# A nanobody against a Lysinibacillus tetratricopeptide repeat protein

The target was a tetratricopeptide repeat protein from Lysinibacillus, possibly a single domain of the full protein.

Target sequence: MKNKAIDTMISGLKEPLTDLEKSSAFIYIGQLYVDLKEYNKASEYFHKGLKIVEHQEFYFSPNFSKIIKIFIKNEELEKATYWLENFKRRIPFDKKFSKTR

Its binding site was largely helical. The nonpolar I68, I72, L77 and L84 lay among the polar S65, N74, T81 and T100 and the charged K69, E78, E85 and K99, while loops supplied E75 and R101. The binder was a 123-residue nanobody, numbered sequentially along its chain rather than by an antibody scheme.

Starting sequence: QVQLQESGGGLVQAGGSLRLSCTTSGLTFSDYGGSWFRQAPGEEREFVGAIGASGRKTDYADSVKGRFTISRDNAKNTFYLQMNSLKTEDTAVYYCAALSTYYDELDGDGLYWGQGTQVTVSS

Computed backbone of the complex, before any changes:
Amino acid sequence: MKNKAIDTMISGLKEPLTDLEKSSAFIYIGQLYVDLKEYNKASEYFHKGLKIVEHQEFYFSPNFSKIIKIFIKNEELEKATYWLENFKRRIPFDKKFSKTR
Amino acid sequence: QVQLQESGGGLVQAGGSLRLSCTTSGLTFSDYGGSWFRQAPGEEREFVGAIGASGRKTDYADSVKGRFTISRDNAKNTFYLQMNSLKTEDTAVYYCAALSTYYDELDGDGLYWGQGTQVTVSS
């Protein structure tokens, strides 16, 4: 079921999507890989999703703390540090980013 | 109060070696992974390498693999960066960082930075 959902989401990425829509799709795929306990794949999709919009404004999501936990669980300190610093810089736009500190 | 203090920077000729230290206080050291970053003038901060809290997993930027070695000494609450075969392009301010393995369980921040130490490699 979750592998079929992943395949469907990947196929949908061939459609013309905004950067925010592509980012959301990658993050959702990452969450499905967490549920499958495929943490390396989850990490790759989370990073790809966030990279698409890294220079754009976006609102905080509780999922961002969970994403950091996955980077830490994988011992990917580079990614964890990179995204914590990125989220910290967004606090003036959305104060809820202080929750990832 | 958590503090990270880098030391060991300085001027060295190309081909030489330096060892950087990052001494920590105010944290339970065994709960933190460590990493090194560097920033040259006019450039973005760049990842150099990282060591997990257990000390078993290390990771390095491609530009430093085989030349730099990260280690940790839990008895001294210190992370190290051994830099060998230095090149002029290694010239930068080097920063250490400590990241908690118990993210979300902390009353404070999970990520702490040092103030940086200058490394200058002359030709």

All structures and binding outcomes described here are computational predictions, and none was measured. A script chose the edits, all in the binder. Each variant was made from and compared with the best design so far, called the reference, which changed only when a variant ranked higher.

Step 1. D59→N removed a negative charge from CDR2, where the aspartate lay close to the like-charged E78 of the target. The ranking was essentially unchanged, and the starting design remained the reference. The asparagine only grazed E78, and binder Y103 picked up a contact with target R101. Any repulsion between the two acids had apparently cost little.

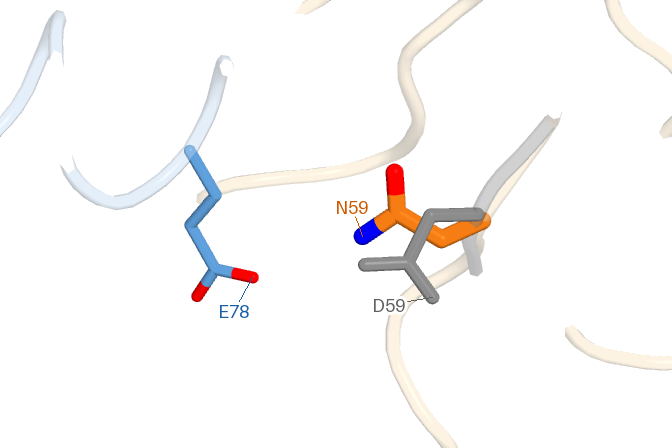
D59→N beside target E78, with the old side chain gray, the new one orange and target residues blue, as in all the close-ups. The close-ups each come from a single predicted structure, whose polar contacts are dashed; the text counts only contacts that most of the models share.

Step 2. D104→S shortened a CDR3 residue that lay against target K69 and formed a salt bridge with it. Predicted affinity decreased sharply, and the complex could no longer be modelled with confidence. Serine may have been too short to engage this polar edge of the site, though charge and reach had changed together.

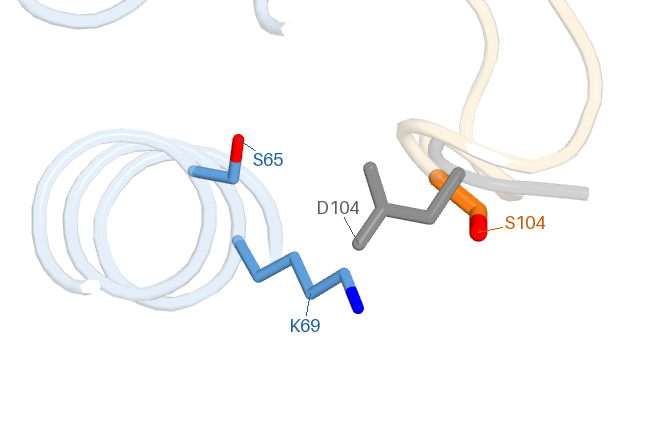
D104→S with target S65 and K69.

Step 3. Y103→F took the hydroxyl from a CDR3 tyrosine that contacted target S65, I68, I72, L84 and T100 and hydrogen-bonded to the T100 backbone. The variant ranked lower and had no reliable pose. Since phenylalanine kept the ring, the hydroxyl was probably what fixed this side chain in place.

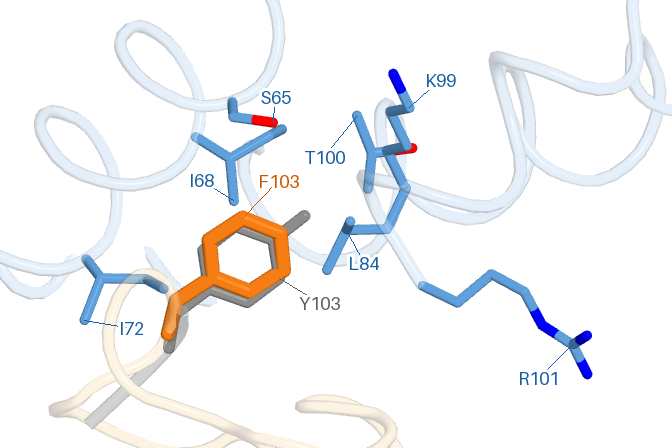
Y103→F among target S65, I68, I72, L84, K99, T100 and R101.

Step 4. G33→P and Y103→F were made together. The CDR1 glycine had only brushed target L77, whereas the tyrosine had the broad contacts just described. The predicted effect was strongly negative, and the binding mode became uncertain. The fall exceeded that for Y103→F alone, suggesting that proline added a penalty, perhaps by restricting the backbone.

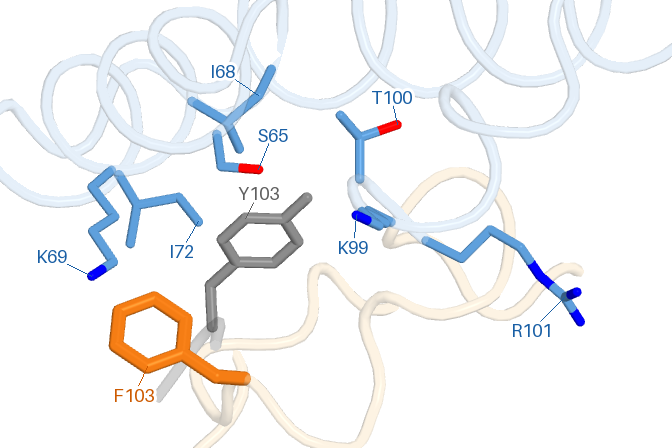
Y103→F, with the variant laid onto the earlier design's pose, and target S65, I68, K69, I72, K99, T100 and R101.

Step 5. L106→D placed a charge at a CDR3 position with no consistent target contact. The predicted effect was neutral, so the edit was not kept. The aspartate also stayed clear of the target. Binder Y103 exchanged its contact with target S65 for one with K69, and binder D104 lost K69 altogether. That salt bridge therefore seemed dispensable, at least in this variant.

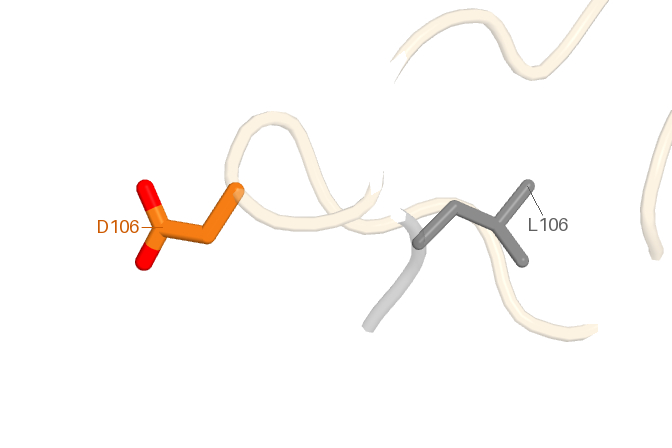
L106→D, with the old binder laid onto the new pose and no target residue near enough to draw.

Step 6. G34→R put a long, positive side chain on a CDR1 glycine that had minimal contact with target L77. The design ranked far lower. No dependable pose remained to explain why, although the charge may have been hard to accommodate at the base of this loop.

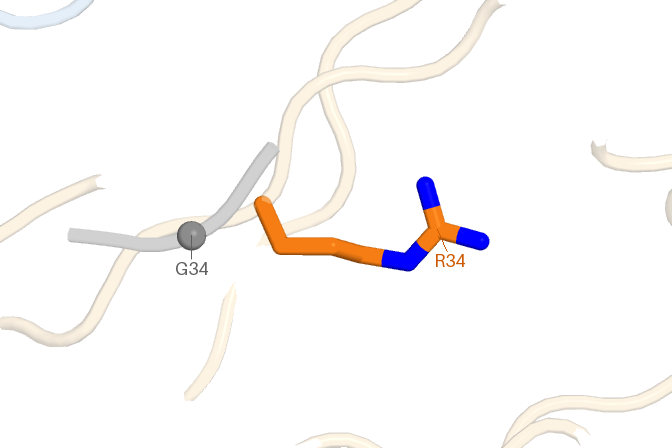
G34→R, with no target residue near enough to draw.

Step 7. L99→M exchanged a branched CDR3 side chain, which rested on target I72, for an unbranched one. Predicted affinity fell steeply, and the nanobody's placement became doubtful. Both residues are nonpolar, so shape was the likelier cause: the longer, more flexible methionine may have fitted poorly against the target's helix.

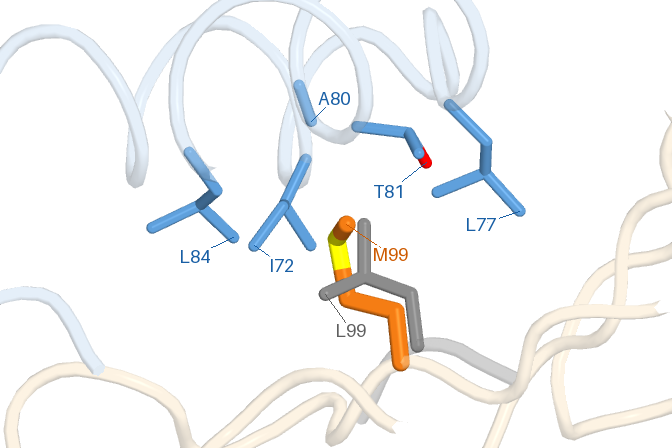
L99→M with target I72, L77, A80, T81 and L84.

Step 8. G34→Y introduced an aromatic ring at the CDR1 glycine that skimmed target L77. Predicted affinity increased, and this variant became the reference. The tyrosine itself still hardly touched L77, but binder S54 gained a hydrogen bond to target E75, and binder L99 reached target L84. The benefit was probably indirect, with a neutral ring supporting the neighboring loops in a way that arginine could not.

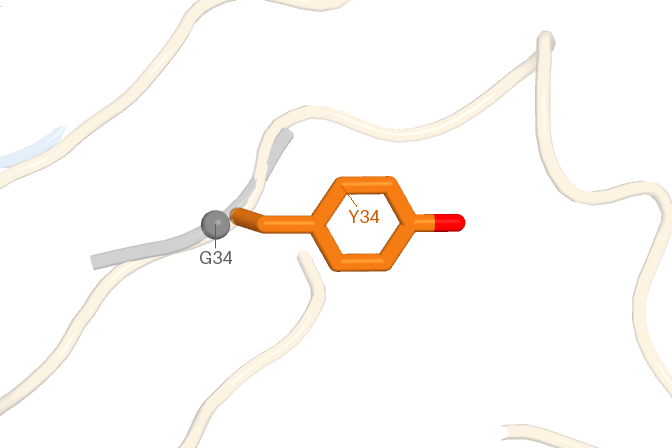
G34→Y, with no target residue within drawing range.

Step 9. G52→D added an acid to CDR2, where the glycine made only glancing contact with target E75 and L77. The predicted effect was negative and large. The aspartate sat near the like-charged E75. Binder K57 gained a salt bridge to E75 and binder L99 touched target A80, but the hydrogen bonds from binder S54 to E75 and from K57 to the target's N74 backbone disappeared. Crowding and repulsion probably both disturbed the loop.

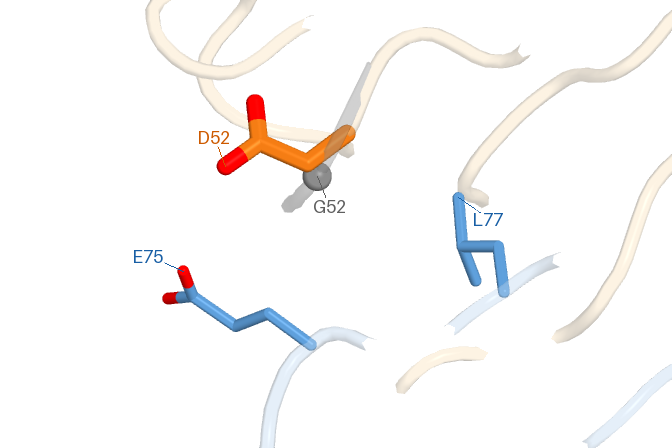
G52→D with target E75 and L77.

Step 10. G33→L placed a bulky nonpolar group on the other CDR1 glycine bordering target L77. This variant ranked well below the reference and yielded no trustworthy pose. Taken with the proline variant, it suggested that position 33 needed the small size or backbone freedom of glycine.

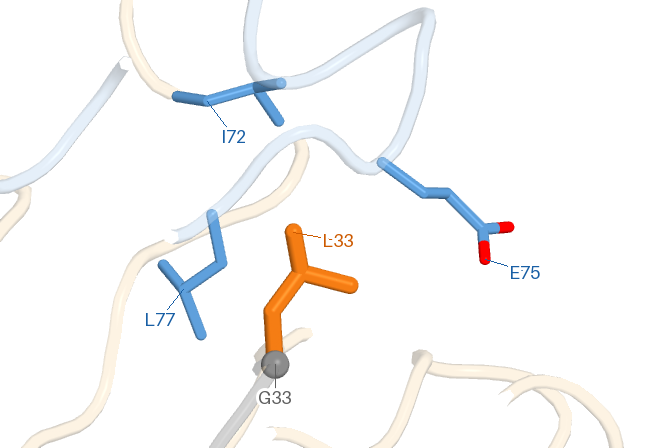
G33→L with target I72, E75 and L77.

Step 11. D104→P replaced the CDR3 aspartate, which in the current reference touched target K69 without a salt bridge. Predicted affinity decreased greatly, and the nanobody's position on the target was uncertain. Proline offers no polar side chain and constrains the backbone, which may also have displaced the adjacent binder Y103.

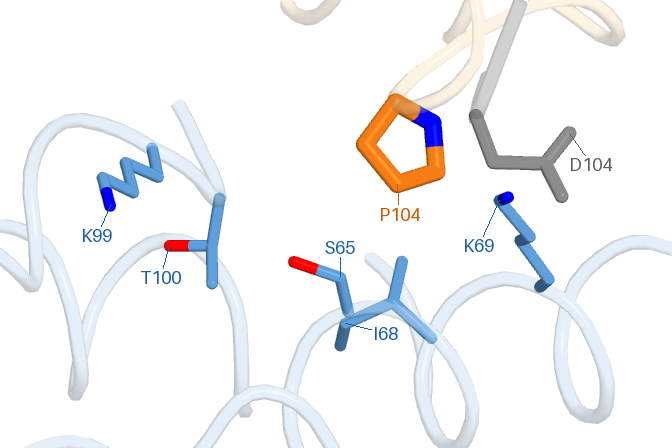
D104→P with target S65, I68, K69, K99 and T100.

Step 12. D104→Q gave the same position beside target K69 a longer, neutral amide. The variant ranked higher and took over as the reference, carrying Y34 with it. The glutamine hydrogen-bonded to target S65 and to the backbone of target K99, although the binder's S54 bond to E75 and L99 contact with L84 were lost. Polar reach thus appeared to matter more than negative charge, which would also account for the results with serine and proline.

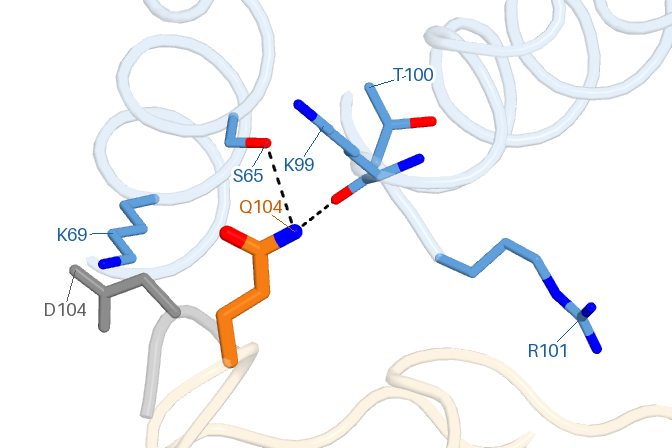
D104→Q with target S65, K69, K99, T100 and R101.

Step 13. G52→S added a small hydroxyl-bearing side chain to the CDR2 glycine near target E75 and L77. Predicted affinity decreased. The serine pressed against E75, with no hydrogen bond in return. Because even a neutral residue carried a cost, this position probably had little room, and the charge of aspartate had likely compounded the problem.

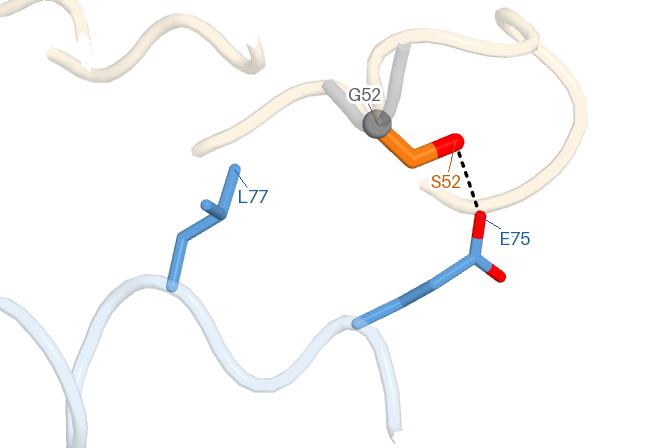
G52→S with target E75 and L77.

Step 14. E105→D shortened a CDR3 acid that had no lasting contact with the target. The predicted effect was negative. Yet the aspartate formed a salt bridge with target K69, binder S54 regained its bond to target E75, and binder Y103 touched target R101. These gains did not explain the lower rank, and they showed that added contacts need not improve a design.

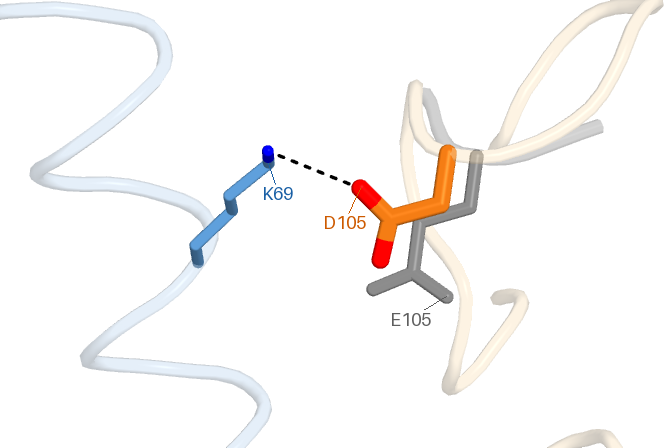
E105→D with target K69.

Step 15. I51→V and L111→I altered two aliphatic residues. I51 in CDR2 scarcely met target L77, while L111 in CDR3 lay across target T81, L84 and E85. The pair ranked much lower, with no convincing pose. Moving the branch point at position 111 could have spoiled a close fit, but neither edit was tested alone.

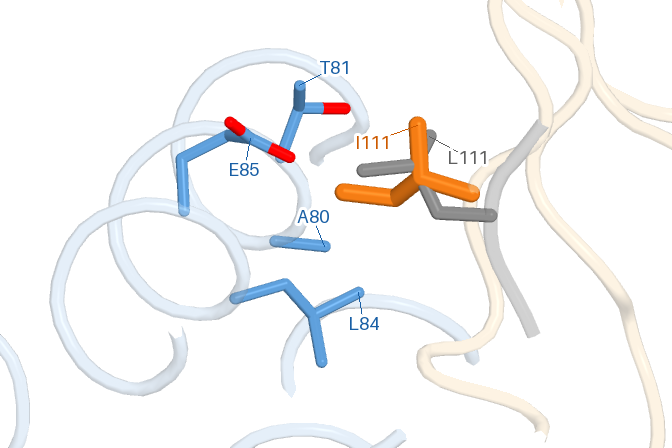
L111→I, with the variant laid onto the earlier design's pose, and target A80, T81, L84 and E85.

Step 16. S100→K put a long cation in CDR3, where the serine was only marginally in touch with target I72. There was a large decrease in predicted affinity. The lysine made no closer contact, while binder Y103 lost target S65 and binder Q104 lost its bonds to S65 and the target's K99 backbone. The edit seemed to have shifted the loop away from its polar partners.

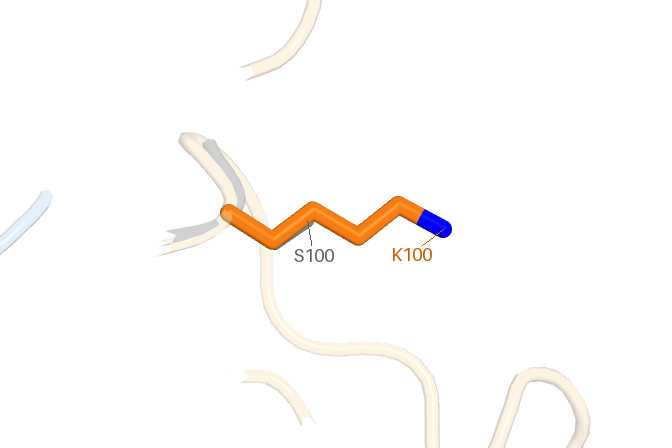
S100→K, with no target residue near enough to draw.

Step 17. I51→A trimmed the CDR2 residue at the fringe of target L77, and D109→W enlarged a CDR3 residue that lay against target R101. The combination ranked lower. The tryptophan spread over target I68, K69, I72, L84 and T100, and its backbone bonded to that of R101. Binder A53 and S54 gained hydrogen bonds to target E75, but binder Y103 lost target S65, I68 and I72. The two aromatic residues apparently competed for one surface, though the effect of I51→A could not be separated.

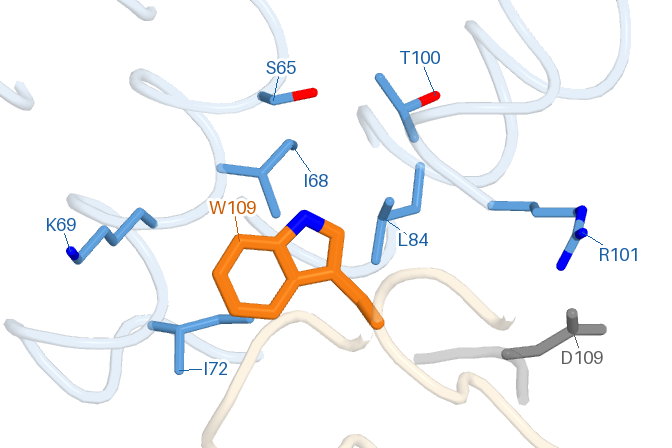
D109→W, with the old binder laid onto the new pose, and target S65, I68, K69, I72, L84, T100 and R101.

Step 18. L99→V and T101→V introduced two valines into CDR3. The leucine had rested on target I72 and L77, and the threonine had only grazed I72. The predicted effect was positive, and the variant became the reference. Both valines kept the contacts of their predecessors, so the contacts did not explain the gain. A more compact residue at 99 or a less polar one at 101 may have helped, but neither could be credited alone.

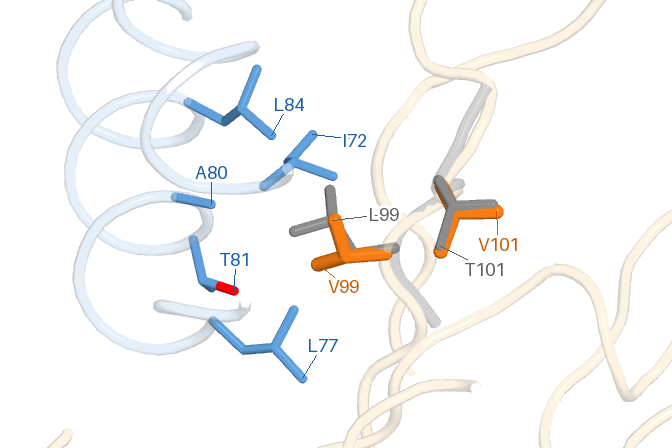
L99→V and T101→V with target I72, L77, A80, T81 and L84.

This design was the best overall, combining G34→Y, L99→V, T101→V and D104→Q. It ranked far higher than the starting design, and its interface was predicted with confidence.

Final sequence: QVQLQESGGGLVQAGGSLRLSCTTSGLTFSDYGYSWFRQAPGEEREFVGAIGASGRKTDYADSVKGRFTISRDNAKNTFYLQMNSLKTEDTAVYYCAAVSVYYQELDGDGLYWGQGTQVTVSS

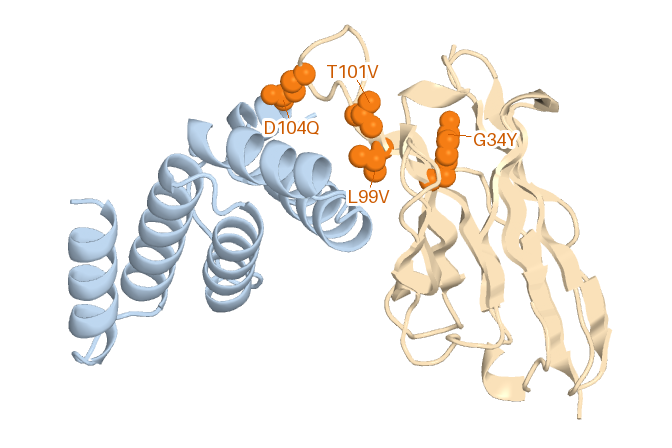
The whole final complex, with the target pale blue, the binder pale orange and the side chains that differ from the start as orange spheres.

The predictions favored a binder that covered the target's nonpolar patch with closely fitting side chains and secured its edge with hydrogen bonds. Binder Y103 was central, contacting target S65, I68, K69, I72, L84 and T100 and bonding to the T100 backbone, and it needed its hydroxyl. Position 104 suited a long neutral amide, which in the final model reached target S65 and the backbones of K99 and R101. A branched aliphatic residue at binder position 99 covered target I72 and L77, with valine at 101 accompanying it, and tyrosine at 34 appeared to help indirectly.

The remaining interface came from residues kept throughout. Binder L111 and W113 lay over target T81 and E85, with L111 also reaching L84 and W113 hydrogen-bonding to E85. Binder F37, F47 and A50 met target T81, E78 and L77, respectively. Binder K57 bonded to the target's N74 backbone, and binder D109 paired with target R101.

The predictions favored keeping glycine at binder positions 33 and 52. They disfavored arginine at 34, methionine at 99, lysine at 100, serine or proline at 104, and aspartate at 105 despite its salt bridge. The paired edits gave more tentative grounds for leaving I51 and L111 alone and for avoiding a second large aromatic residue that competes with Y103.